Reshaping a minibinder against a Pseudomonas HNH protein

The surface this binder covered was a stretch of helix and the loops beside it, a mixture of charged and greasy side chains on an HNH endonuclease signature motif containing protein from Pseudomonas. The binder was a helical miniprotein of 92 residues. Nobody measured binding here, and every structure and outcome below came from a prediction model.

Target sequence: MAVLQRAQYRCERCTESRTFPGFLDVHHMLGAELSDRFYNCVALCPNCHREAHYGENRDELNKQLLAYALQFRA

Starting binder sequence: SLLSHVDKLSRIADRFARIAKTKEDKRLVKRSRKIIRKIKRLIKSGKDHKREKMRLAEELMETMMDFINANGLSQAEVVSTIWNIHTILNNQ

The two are predicted to dock like this:
């Protein structure tokens, strides 16, 4: 909930949005088992979410997303 | 290797110790070093402690980020190193 509100319901990587619920996924860079902390979560559209899991550049993408999310730590 | 990344965080913590000014700064450095020692012991044990190593790596990241934020330092090196540790542990 809070992550989607922070994202203004837009993908935090590509800014895509839709009006229907469930378009955005909450992605856990360090794994959901370890933390549901605000800084471990980003809102991603399905394309970016799959890229973060399976893309050729997934390591660099996840580092960038984690650095982005850490600005909301506090 | 996993140990090499943890050693890098140890060197960063040593640099934090030189910067530390406040009582809280010094507490964060002490805590960071304690967590680093725990992770190294688990690595050197040779036993599969994947979940505990991951839990400690997260706690280490949080502790080092508190220091970074309190002192206006760049987060890039710590974030990259923690991500590399996470990736290695997930592949075990």
């Amino acid at each position: 909930m809070a992550v989607l509100q922070r994202a203004q319901y837009r993908c935090e990587r590509c800014t895509e949005s839709r009006t229907f619920p469930g378009f955005l996924d909450v992605h856990h860079m360090l794994g959901a088992e370890l933390s549901d902390r605000f800084y471990n979560c980003v809102a991603l559209c399905p394309n970016c979410h799959r890229e973060a899991h399976y893309g050729e550049n997934r390591d660099e993408l996840n580092k960038q997303l984690l650095a982005y999310a850490l600005q909301f730590r506090a | 290797s996993l140990l090499s990344h943890v050693d890098k965080l140890s060197r960063i913590a040593d640099r934090f110790a030189r910067i530390a000014k406040t009582k809280e700064d010094k507490r964060l450095v002490k805590r960071s070093r304690k967590i680093i020692r725990k992770i190294k012991r688990l690595i050197k044990s040779g036993k599969d402690h994947k979940r505990e190593k991951m839990r400690l790596a997260e706690e280490l990241m949080e502790t080092m980020m508190d220091f970074i934020n309190a002192n206006g330092l760049s987060q890039a090196e710590v974030v990259s190193t923690i991500w590399n540790i996470h990736t290695i542990l997930n592949n075990q």

Each trial put one or more mutations into the running best, at first the starting binder, which the model could not place reliably on the target.

The first trial was W83Y, in the binder's fourth helix, and the variant showed far better predicted binding. Where the tryptophan version had no settled position, the tyrosine lay against the target's D59, N62 and K63 and hydrogen-bonded to D59. A smaller ring tipped with a hydroxyl probably suited this polar stretch of helix. W83Y became the running best.

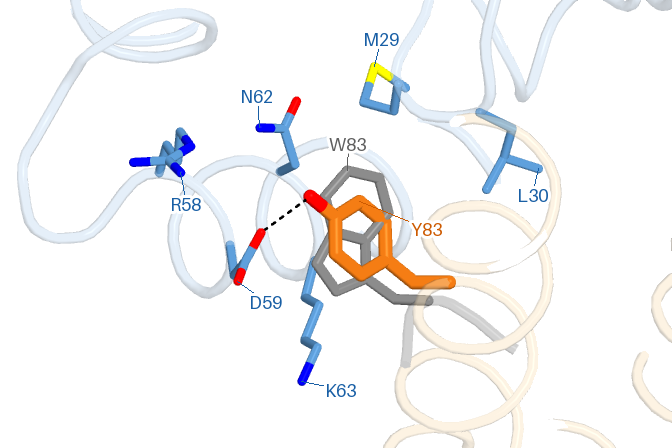
W83Y near target D59, N62 and K63, with the old side chain in gray, the new one in orange and target residues in blue. These views use one predicted model apiece and draw its polar contacts as dashes; the discussion ignores those that don't recur across predictions.

Taken on its own, M61K in the third helix appeared to disfavor predicted binding heavily. The methionine had rested on the target's Y39 and L70, and with lysine the model lost track of where the binder sat. Burying a charge against those hydrophobic side chains was probably too costly.

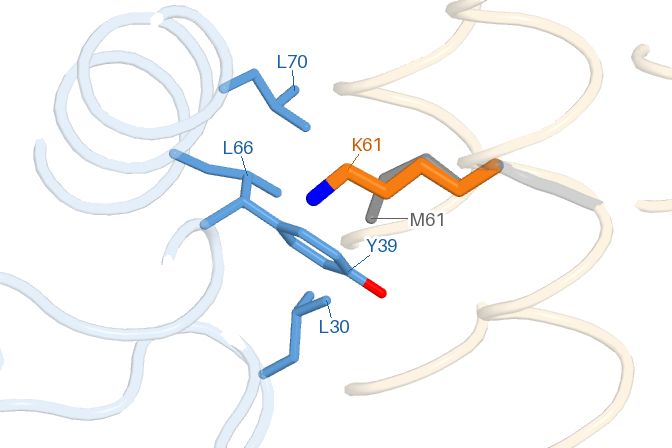
M61K, laid onto the earlier design's pose, near target Y39 and L70.

S80E and Y83Q, both in the fourth helix, sent predicted binding far down against the running best. The serine had hydrogen-bonded to target K63, and the tyrosine had covered D59, N62 and K63. Glutamate beside a lysine looks attractive, and glutamine can still donate a hydrogen bond, yet no dependable complex emerged. Either the added bulk at 80 or the missing ring at 83 could have been responsible.

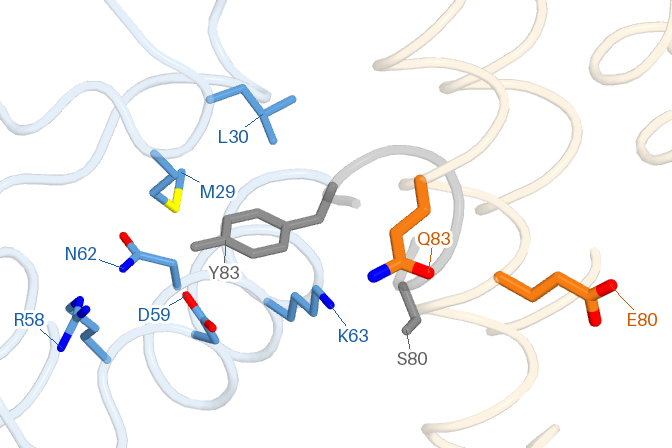
S80E and Y83Q near target D59, N62 and K63.

If E62Y with Y83D were tested, the model suggested, it should come out far behind the running best. Binder E62, in the third helix, had formed a salt bridge with target R37 and a hydrogen bond with Y39. Tyrosine removed that charge, while aspartate at 83 put an acid where the target's own D59 could repel it. The variant had no trustworthy placement.

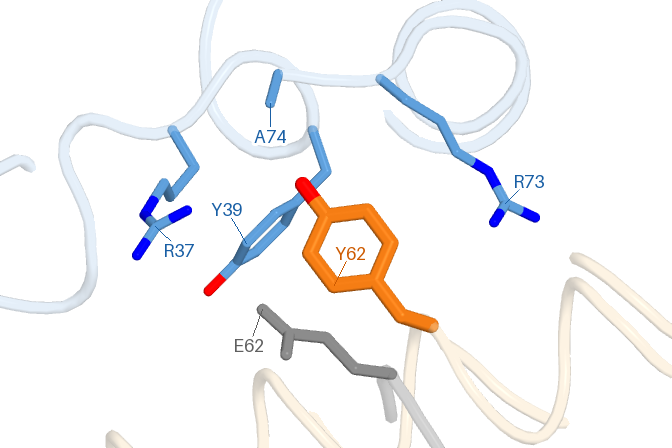
E62Y near target R37, Y39 and R73.

The D66E and S80E variant, modelled with the target, was seemingly a much weaker binder. D66, in the third helix, had made a salt bridge with target R73, and S80 had bonded to K63. With both replaced, the binder's position became uncertain. D66E kept its charge, so the trouble may have been side-chain length, though S80E alone could explain the result.

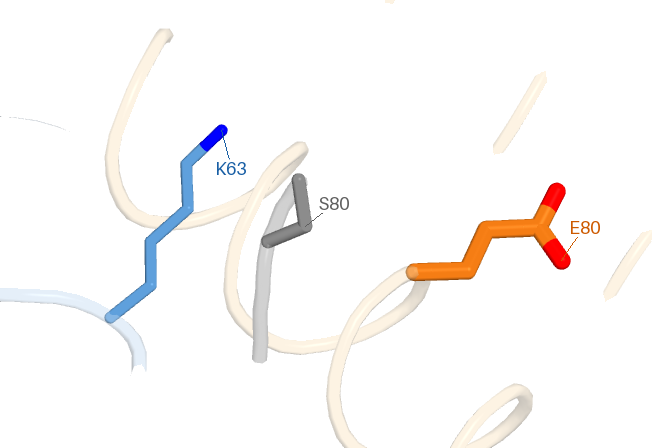
S80E, laid onto the earlier design's pose, beside target K63.

The E62R and N90Y variant showed far poorer predicted binding, with no reliable docking. N90, near the end of the fourth helix, had only grazed target L30, whereas E62 had sat against R37, Y39 and R73. Putting an arginine among the target's arginines was the likelier problem, although the mutations were not separated.

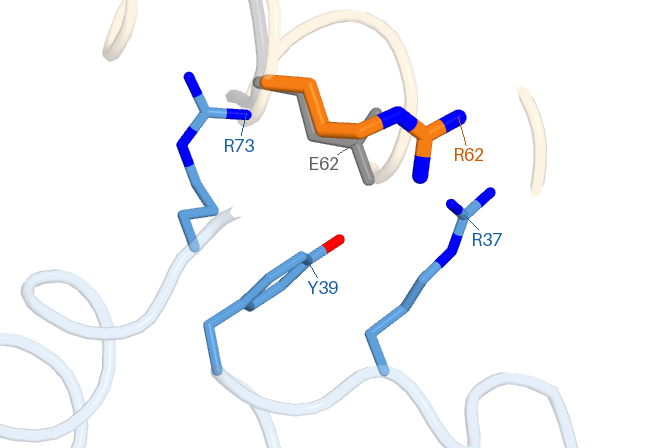
E62R, laid onto the earlier design's pose, near target R37, Y39 and R73.

Taken together, E58K, M61E and M65S in the third helix appeared to disfavor predicted binding strongly. E58 had hydrogen-bonded to target S35, M61 had touched Y39 and L70, and M65 had also leaned on L70. The model could no longer seat the binder, plausibly because charged and polar groups had replaced both methionines over a hydrophobic patch.

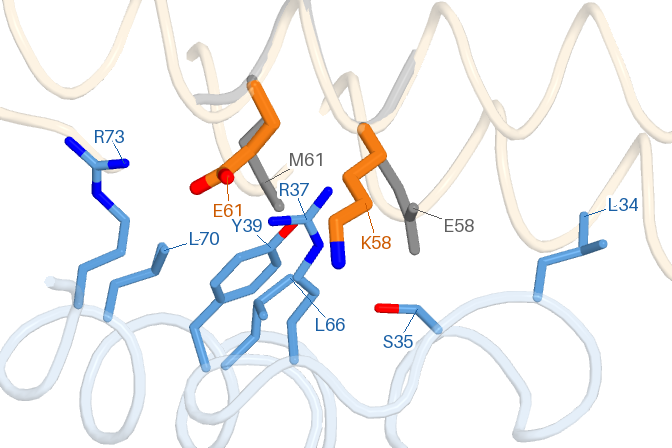
E58K and M61E, laid onto the earlier design's pose, near target S35, R37, Y39 and L70.

With R51K, M61T and Y83F, predicted binding was far down against the running best. This time there were contacts to read. In the third helix, position 51 let go of target L34, and threonine at 61 kept Y39 but no longer reached L70. Phenylalanine at 83 added contact with L30 and L66 but had no hydroxyl for D59. The hydrogen bonds from binder E62 to Y39 and from S80 to K63 also vanished. Extra hydrophobic contact apparently did not repay these losses.

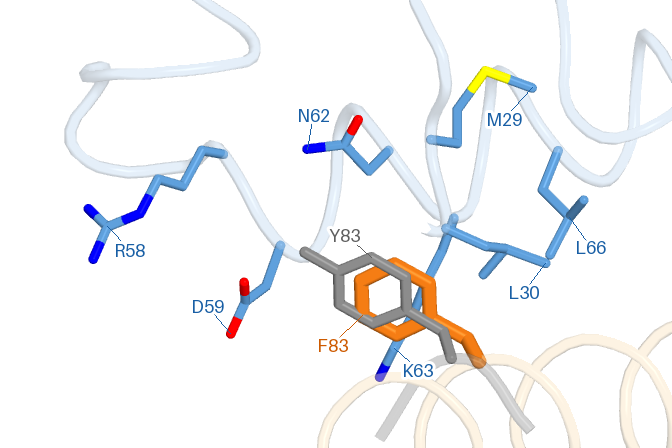
Y83F near target L30, D59, N62, K63 and L66.

If tested, E58A with H86F should come out far ahead of the running best, according to the model. Alanine at 58 traded the hydrogen bond to target S35 for contact with L34. In the fourth helix, H86 had touched L30, and phenylalanine reached both L30 and L34. Binder R51 also gained a salt bridge with E33. Nonpolar cover for the two loop leucines was a plausible cause, though neither mutation could take sole credit. Both joined W83Y in the running best.

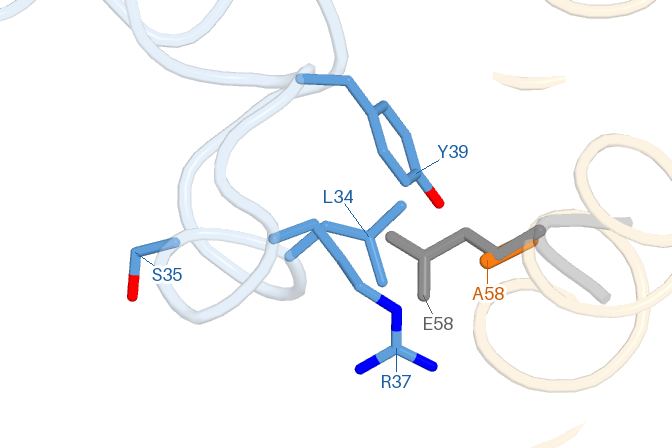
E58A near target L34, S35, R37 and Y39.

Modelled in the complex, the M54H and Y83N variant was seemingly a far weaker binder and found no firm position. M54, in the third helix, had lain against target E33. Asparagine at 83 was probably too short to stand in for the ring across D59, N62 and K63, echoing the glutamine and aspartate variants, though each of these carried a second mutation.

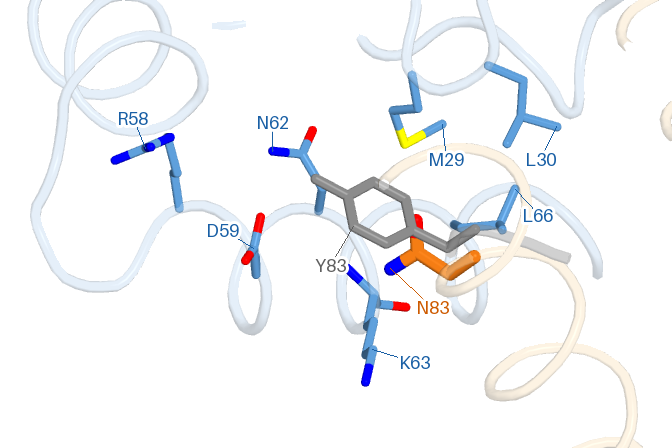
Y83N near target D59, N62 and K63.

The M54G, M61L and Q75K variant showed better predicted binding. Leucine at 61 kept the contacts with target Y39 and L70. Lysine at 75, in the fourth helix, kept glutamine's hydrogen bond to the A67 backbone and also settled against that residue. Glycine at 54 left E33 and just brushed L34, perhaps making room for binder K50, which gained a salt bridge with E33, and R51, which bonded to its backbone. Binder R55 lost its contacts with L34 and D36, but also an unfavorable closeness to R37. All three mutations were carried forward.

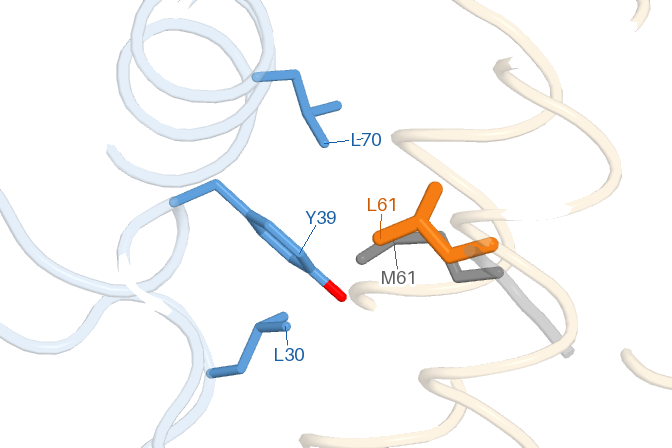
M61L near target L30, Y39 and L70.

As a pair, G54M and F86V appeared to be binding-neutral in the prediction. The restored methionine returned to target E33, and the bonds from binder K50 and R51 to that residue disappeared. Valine at 86 held L30 but fell short of L34, which binder A58 now touched, while N84 bonded to target K63. Gains and losses may have cancelled, and the running best stayed as it was.

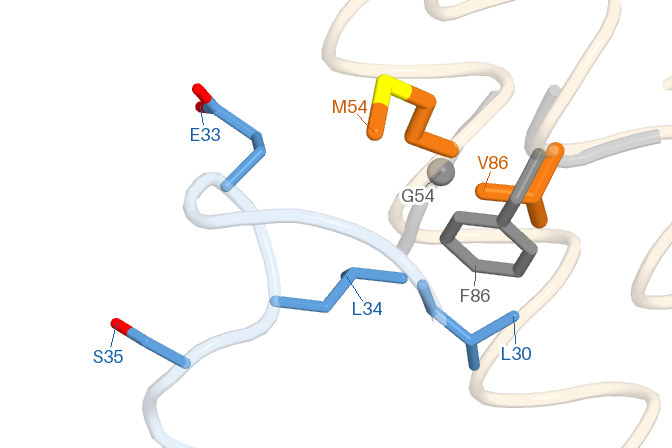
G54M and F86V near target L30, E33 and L34.

L89A, late in the fourth helix, brought predicted binding down against the running best. Leucine had rested on target L34, and alanine made no lasting contact. The surrounding contacts shifted just as in the previous trial, which had come out level, so the missing leucine contact was the likeliest explanation.

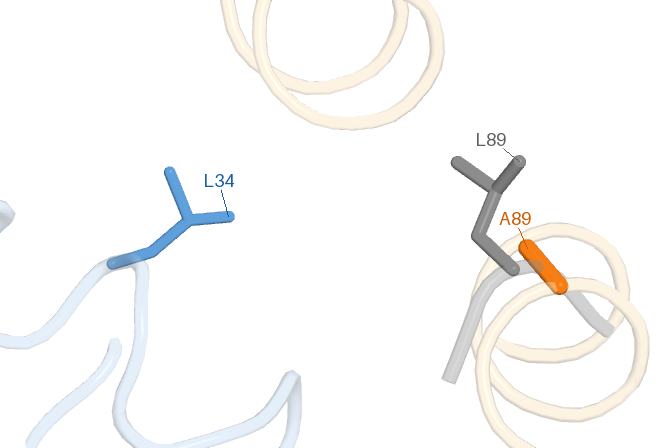
L89A beside target L34.

If L3E, H49V and A58L were tested together, the prediction was that they should come out about level with the running best. Position 3, in the first helix, and position 49, in a loop, stayed clear of the target before and after. Alanine at 58 had only skimmed target R37 and Y39, and leucine lay against S35 and R37. There seemed to be room for it, but little to gain beside those polar residues, and none of the three was kept.

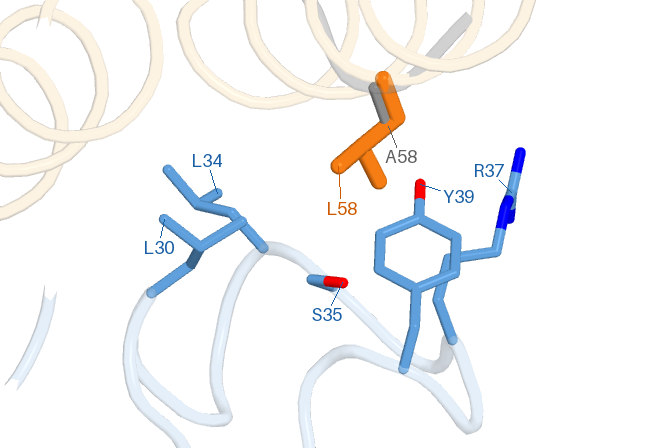
A58L near target S35, R37 and Y39.

The E62L variant, modelled on the target, was seemingly a far weaker binder. Leucine could supply neither the salt bridge to target R37 nor the hydrogen bond to Y39, and the binder lost its defined position. This single mutation gave the clearest sign that the site needed the carboxylate, in line with the tyrosine and arginine variants.

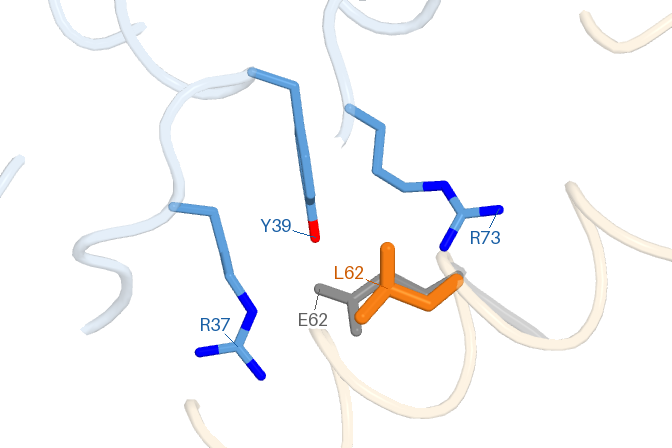
E62L, laid onto the earlier design's pose, near target R37, Y39 and R73.

The E62K, Y83F and F86Y variant showed far poorer predicted binding and could not be placed with any certainty. It reversed the charge facing target R37 and R73, removed the hydroxyl that bonded to D59, and added one beside the greasy L30 and L34. Given E62L, the loss of the glutamate may have been enough.

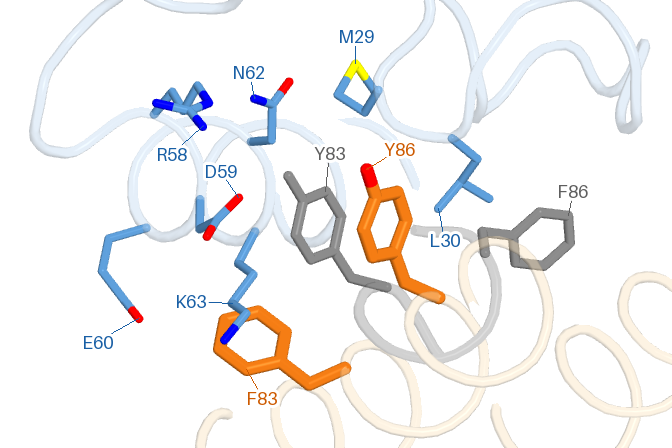
Y83F and F86Y, laid onto the earlier design's pose, near target L30, D59, N62 and K63.

The best design overall came from the eleventh trial and carried M54G, E58A, M61L, Q75K, W83Y and H86F. Its predicted binding was far better than the start's, and the model was confident about its interface.

Final binder sequence: SLLSHVDKLSRIADRFARIAKTKEDKRLVKRSRKIIRKIKRLIKSGKDHKREKGRLAAELLETMMDFINANGLSKAEVVSTIYNIFTILNNQ

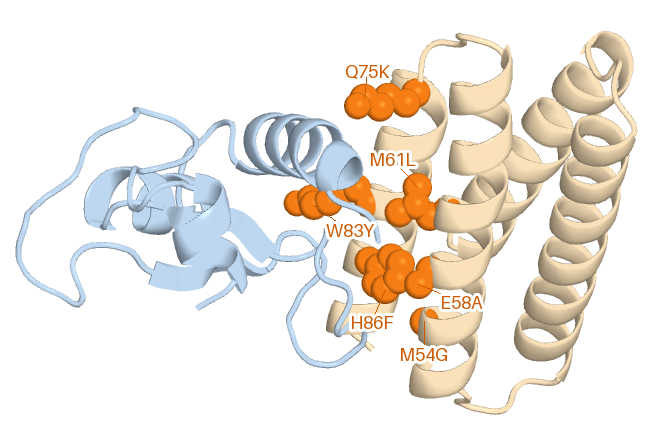
The whole final complex, with the target in pale blue, the binder in pale orange and side chains that differ from the start as orange spheres.

The predictions favored a binder that met this target with its third and fourth helices. The best-supported choices were glutamate at 62, facing target R37, Y39 and R73, and tyrosine at 83, covering the target helix and bonding to D59. They also favored hydrophobic side chains at 61 and 65 over target Y39 and L70, and at 86 and 89 against the loop leucines L30 and L34. Less directly supported were aspartate at 66 for target R73, serine at 80 for K63, basic residues at 50 and 51 for E33, and K75 and V79 beside A67. Position 58 accepted alanine or leucine.

The predictions argued against losing or reversing the charge at 62, putting a charge at 61, and trimming 89 to alanine. Tryptophan at 83 fared poorly, as did every combination with another replacement for that tyrosine or with glutamate at 80.